Interviewer: A tyrosine sits on a helix in this site, just after a glutamate and a leucine. It belongs to an NTF2 fold domain-containing protein from Flavobacteriia, and our binder is a nanobody, numbered sequentially along its chain.

The target sequence: MESPLIPKKENAIDYAENILFELYGKEKIQYEKPYQIHLICDYWIMTGTLPKGMKGGTFELVFDSWNGKILILKHGK

The starting nanobody: QVQLQESGGGLVQAGGSLRLSCAASGSTSGIAKIGWYRQAPGKQRELLASITKDDVTNYADSVKDRFTISRDNAKNTVYLQINSLKPEDTAVYYCNSLTIYTYGDPEHYWGQGTQVTVSS

A model of the two together, with the target as the first chain:
């Protein structure tokens, strides 16, 4: 029986943070907590929270739970 | 694989300017950020400026008033305009790509570097 490469929420957060910290910086991404993260149709969908009083957007990251393939990776602004 | 080629360095008088180019080739669709670094003899390599694919720029405080990073997407090239050059800016200038592959950890690729020499 096969299982996804990224089966649980904590696995998905670790995978996502490794990417997001390298790209945008750890401090910036930590200021955009809490994360929203959901598994929908075998895809992890993760977004941040815009810090209060800030304009623009936060990150969006969507990836396949089975193989980690990234479908969306962006940061608003 | 990503290949990076720097150009535009040379000898310049203090107060002068240069525009450095970083041309990317190979599997470039995964490049998420390009950064410019420099390393003087006997010193550690330092980050000067970076630009993400979303056009978010960052600058080191030491250079933010004199250096400007920009991108030409049609040419897969990132530029660093370096103005008001001082002898202490003498170094080898490197570009670096942060590449995000579908299945793995982010990877960094480096160019060979271009020498900038500022004479008094």

Designer: That tyrosine is the target's Y24, and the binder's CDR2 loop lies against it. Every structure and outcome here comes from a prediction model, with nothing measured in a lab.

Interviewer: What does the binder replacement D54H do?

Designer: D54, in CDR2, hydrogen-bonds to the target's Y24 and the backbone of H75. With histidine, predicted binding is sharply reduced, and the model cannot place the binder reliably. A small carboxylate probably accepts those bonds in a way the bulkier ring cannot.

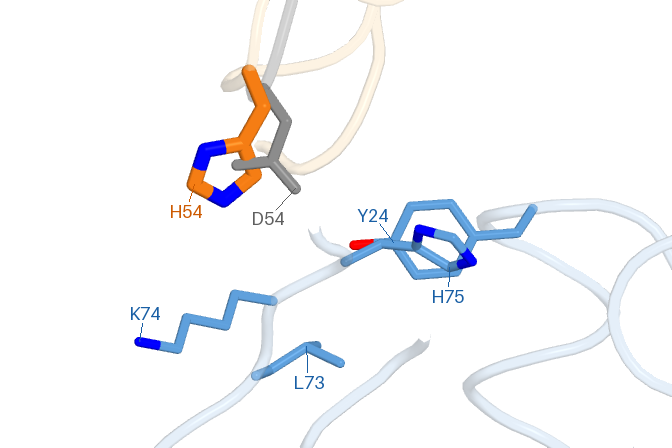
D54H overlaid on the parent pose near Y24 and H75, with the old side chain gray, the new one orange and target residues blue. These views use one predicted model apiece and draw its polar contacts as dashes; the discussion ignores those that don't recur across predictions.

Interviewer: What about T52L/L98Q?

Designer: T52 in CDR2 grazes the target's L23, while L98 in CDR3 rests on E22 and L23. The pair is strongly disfavored by the calculation, leaving no dependable pose. Crowding at 52 or lost hydrophobic packing at 98 could be responsible.

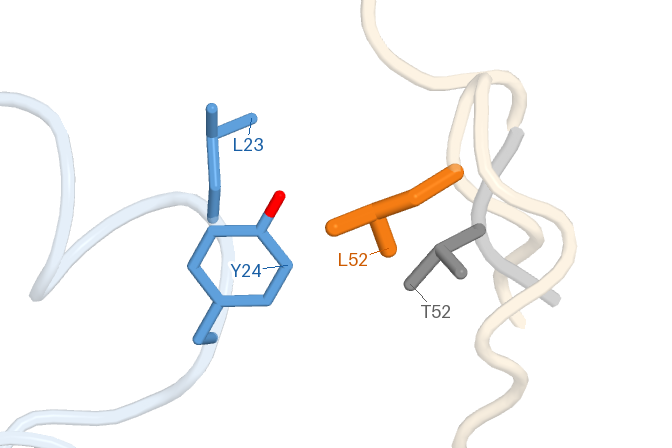
T52L beside the target's L23 and Y24.

Interviewer: And T102D?

Designer: T102, in CDR3, lies against the target's K69. Predicted binding is essentially unchanged. The aspartate's backbone hydrogen-bonds to that of I70, a contact that needs no particular side chain.

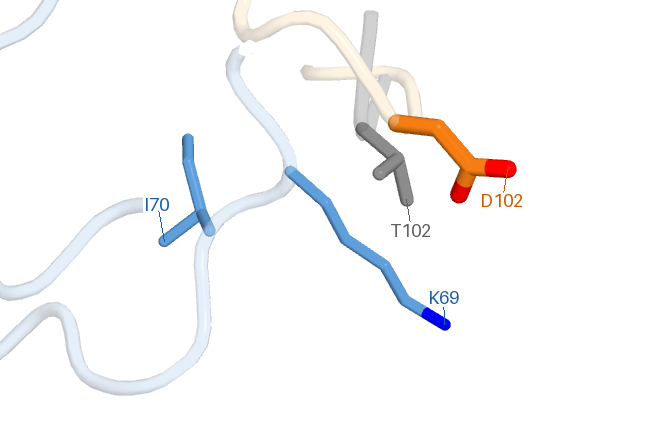
T102D with the target's K69 and I70.

Interviewer: How does L98Y fare?

Designer: L98 covers the target's E22 and L23, and the predicted effect of tyrosine is neutral. The ring covers the same residues. The binder's K33 gains a salt bridge to E22 while its P106 loses contact there, perhaps an even trade.

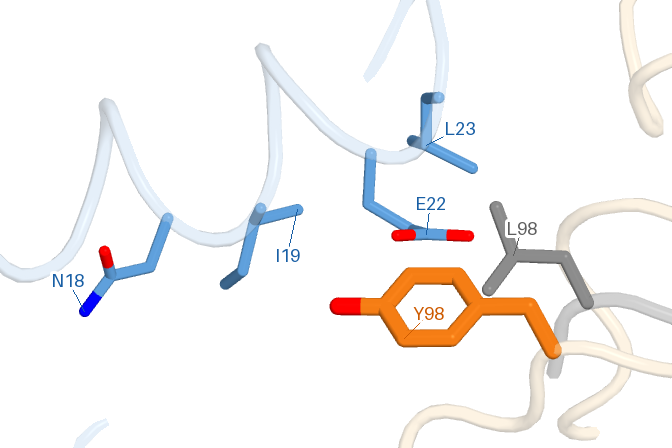
L98Y near the target's E22 and L23.

Interviewer: What happens with V56I?

Designer: V56, in CDR2, has no consistent contact with the target. Isoleucine is predicted to improve binding. It reaches the target's Y24, H75 and K77, so the extra carbon seems to bridge a gap. This variant becomes the parent sequence.

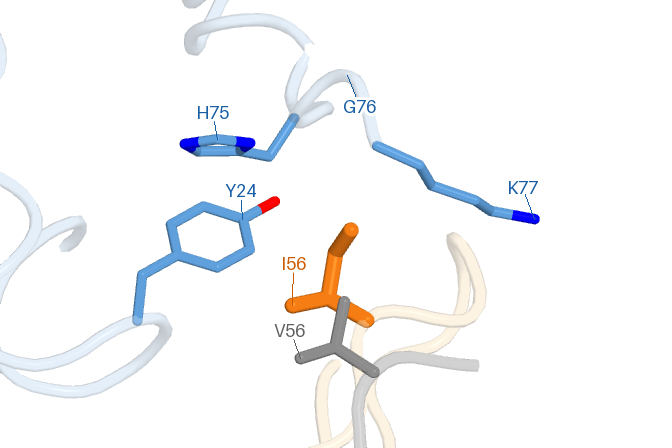
V56I with the target's Y24, H75 and K77.

Interviewer: What about D54N/T102L?

Designer: D54 leans on the target's Y24 and bonds to it and H75; T102 now only skims G68, K69 and I70. The predicted effect is strongly negative, with no trustworthy pose. Asparagine keeps aspartate's size without its charge, which may matter, but the leucine could also contribute.

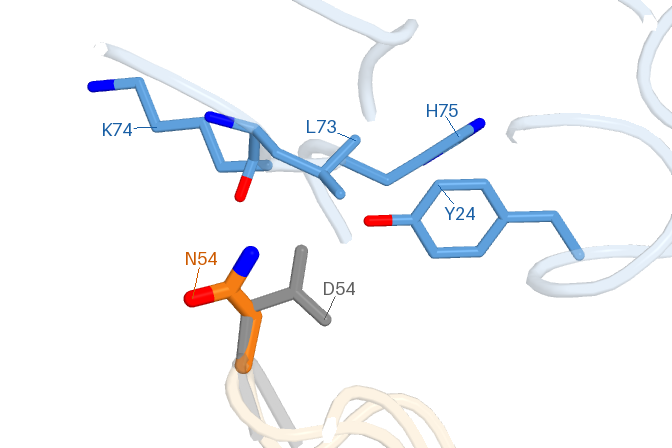
D54N overlaid on the parent pose near the target's Y24 and H75.

Interviewer: And K33H?

Designer: K33, in CDR1, lies along the target's L23 and hydrogen-bonds to the backbone of E22 and L23. Histidine is predicted to impair binding severely, and the placement becomes uncertain. It probably lacks the reach to donate to those carbonyls at the helix end.

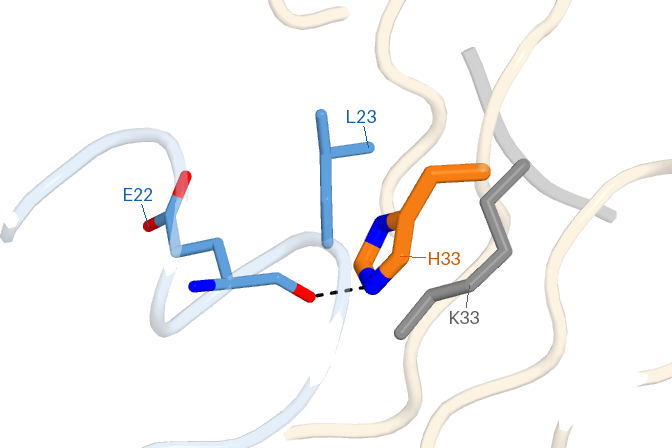
K33H beside the target's E22 and L23.

Interviewer: What does I56L do?

Designer: I56 touches the target's Y24, H75 and K77. Predicted binding stays about level. Leucine keeps only Y24, and the binder's D55 loses a salt bridge to K77, so covering the tyrosine may be what counts. The parent keeps isoleucine.

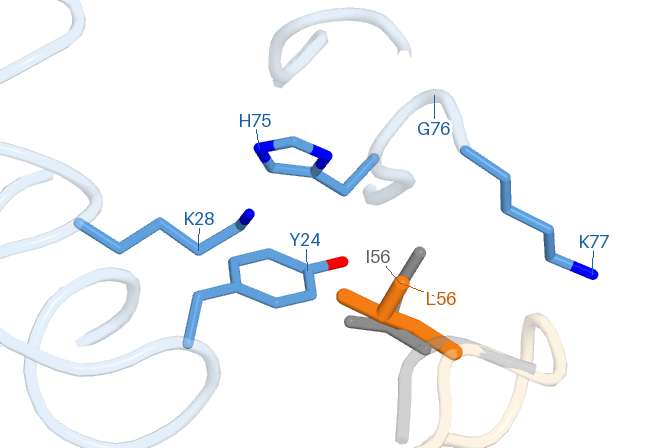
I56L near the target's Y24, H75 and K77.

Interviewer: And T52V?

Designer: In this parent, T52 sits against the target's L23 and Y24. With valine, predicted binding is reduced. Both contacts persist, the binder's I100 gains L23, and the D55 bridge to K77 disappears, as it does harmlessly with I56L. The contacts leave this unexplained, though the hydroxyl might support the loop.

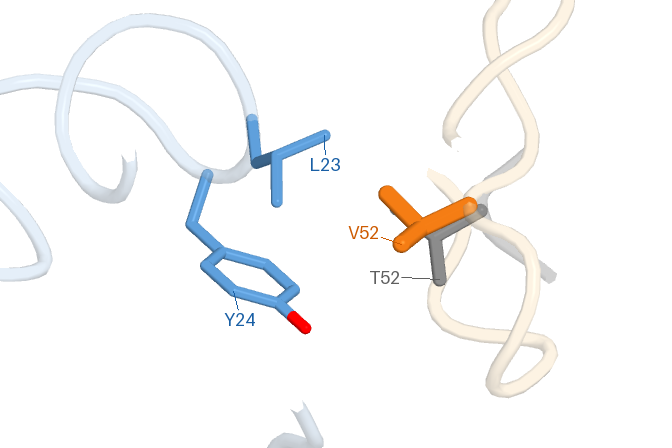
T52V against the target's L23 and Y24.

Interviewer: How about K53V?

Designer: K53, in CDR2, just brushes the target's L73. The calculation shows no real preference. Valine is equally peripheral, and although the binder's I100 gains I19 and I70 and its Y103 gains I6, the D55 bridge is lost.

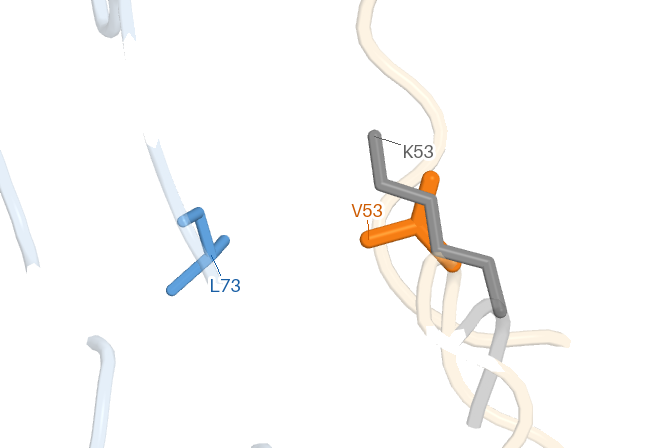
K53V near the target's L73.

Interviewer: What comes of D54L/Y103N?

Designer: D54 bonds to the target's Y24 and H75, and Y103 in CDR3 spreads over L5, Y15, N67 and G68. Predicted binding is greatly reduced, without a credible pose. Leucine's side chain cannot hydrogen-bond and asparagine covers less surface, so either may hurt.

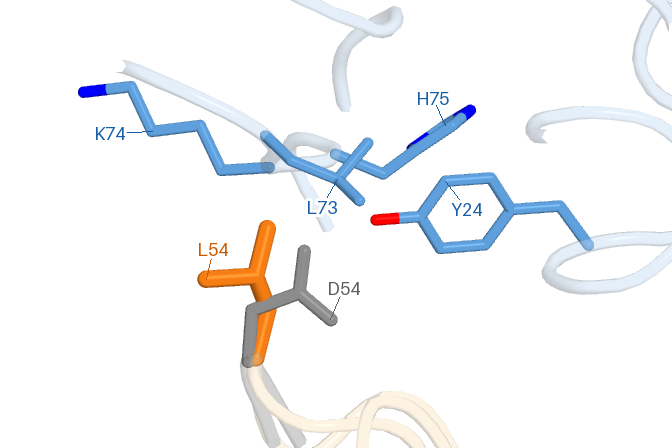
D54L overlaid on the parent pose near the target's Y24 and H75.

Interviewer: And D54Y/Y103H?

Designer: These replace the same aspartate at Y24 and H75 and the same broadly packed tyrosine. The calculation heavily disfavors them and finds no reliable arrangement. A ring may not fit at 54, though the effect of Y103H cannot be separated.

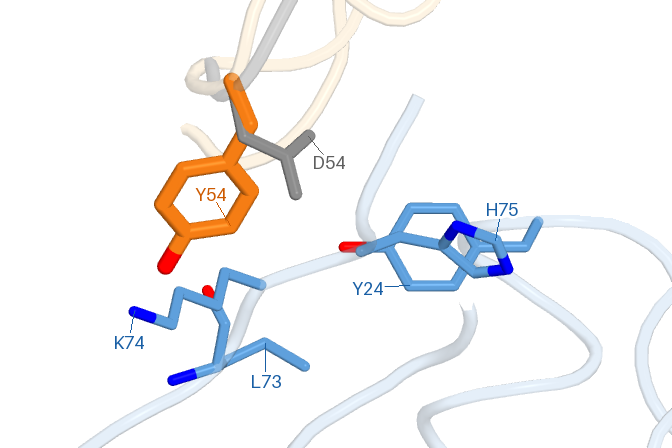
D54Y overlaid on the parent pose near the target's Y24 and H75.

Interviewer: What about T102S?

Designer: T102 lightly touches the target's G68, K69 and I70. Predicted binding is effectively unchanged. Serine rests on K69, suggesting that threonine's methyl group adds little.

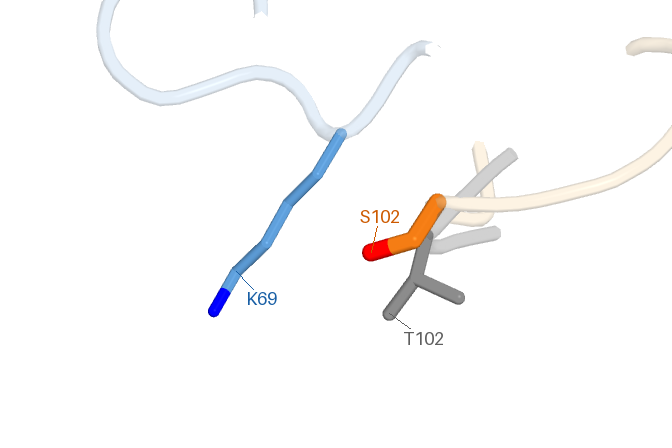
T102S beside the target's K69.

Interviewer: How does K33R/T52E fare?

Designer: K33 bonds to the target's backbone at E22 and L23, and T52 contacts L23 and Y24. The predicted effect is very negative, and no pose is convincing. Arginine's broad tip may fit poorly, or glutamate may put a charge against nonpolar surface.

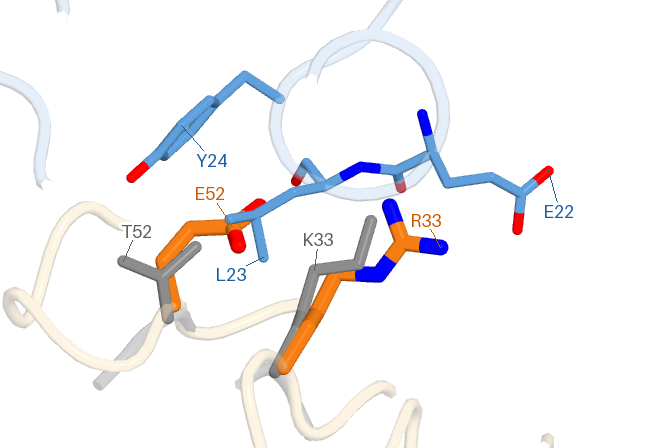
K33R/T52E overlaid on the parent pose near the target's E22, L23 and Y24.

Interviewer: And D54Q/G104A?

Designer: D54 links to the target's Y24 and H75, while G104 in CDR3 passes close to Y15, I19, G68 and I70. Together the replacements are predicted to impair binding badly, leaving the pose unresolved. Glutamine is longer and uncharged, and alanine might crowd the loop.

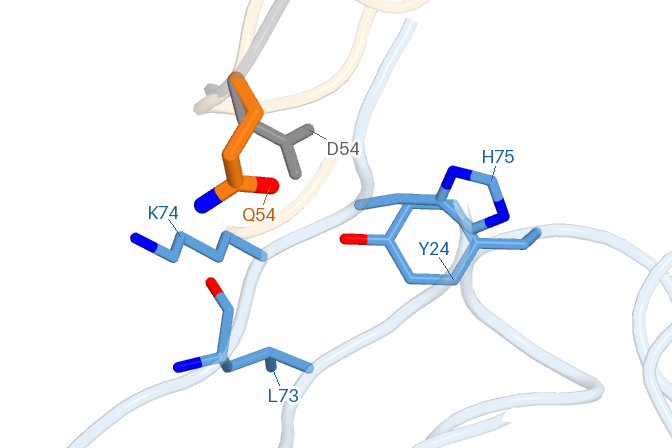
D54Q overlaid on the parent pose near the target's Y24 and H75.

Interviewer: What about K33Q/G104A?

Designer: K33 holds the target's E22 and L23 backbone, and G104 skirts Y15, I19, G68 and I70. Predicted binding falls steeply, with no secure placement. Losing lysine's charge and reach is a plausible cause, but so is the alanine.

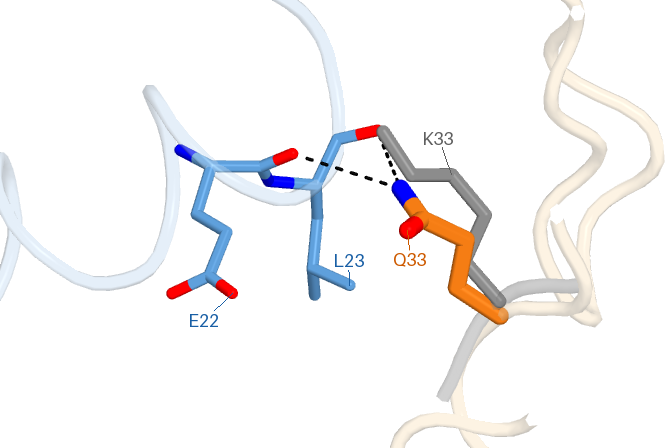
K33Q near the target's E22 and L23.

Interviewer: And D55E/L98W?

Designer: D55 in CDR2 forms the salt bridge with the target's K77, and L98 covers E22 and L23. This variant is disfavored by the calculation. Glutamate only grazes K77, while tryptophan extends to I19. In the binder, I100 gains packing and K33 a bridge to E22, but K33 loses its bond to L23 and H108 its bond to E22. The large ring may disturb its neighbors, though neither replacement is isolated.

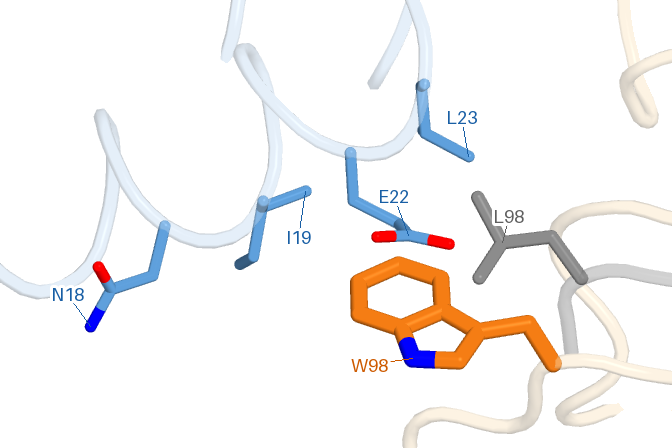
L98W with the target's I19, E22 and L23.

Interviewer: What does G30D/P106R do?

Designer: G30 in CDR1 makes no lasting target contact, and P106 in CDR3 rests on I19 and E22. Predicted binding is greatly improved. Arginine forms a salt bridge with E22, hydrogen-bonds to N18's side chain and backbone, and lies along I19. The binder's I56, I100 and Y103 gain packing, while its A32 leaves L23. D30 still has no steady contact, so arginine is the likelier cause, although the two are only seen together. Both enter the parent sequence.

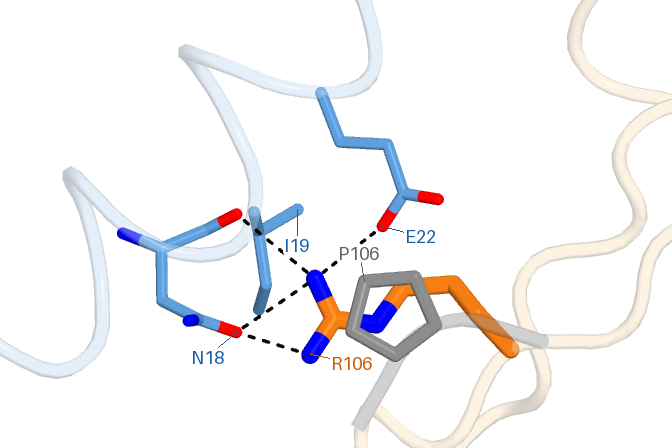
P106R with the target's N18, I19 and E22.

Interviewer: Where does that leave the design?

Designer: The best overall carries G30D/V56I/P106R. Its modelled interface is confident, and its predicted binding is far better than the start's.

Its sequence: QVQLQESGGGLVQAGGSLRLSCAASGSTSDIAKIGWYRQAPGKQRELLASITKDDITNYADSVKDRFTISRDNAKNTVYLQINSLKPEDTAVYYCNSLTIYTYGDREHYWGQGTQVTVSS

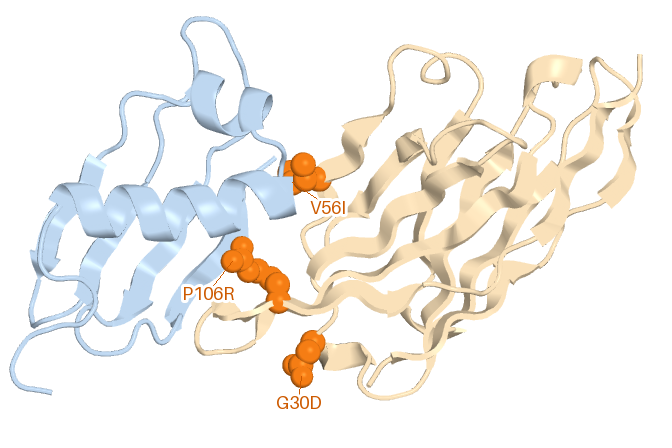
The final complex, with the target pale blue, the binder pale orange and side chains that differ from the start as orange spheres.

Interviewer: So what does this target want from a binder?

Designer: The predictions favor aspartate at binder position 54, bonding to the target's Y24 and H75, and lysine at 33, reaching the backbone of E22. They favor isoleucine or leucine at 56 over Y24, threonine at 52, and leucine or tyrosine at 98 over E22 and L23. Arginine at 106, seen alongside D30, appears to suit N18 and E22, and H108 also bonds to E22. Position 102 tolerates serine or aspartate, and 53 tolerates valine.

They argue against replacing D54, K33 or T52, since every variant that does so has reduced predicted binding, though most include a second replacement. Y103 and G104 are best kept too, more tentatively, as neither is changed alone.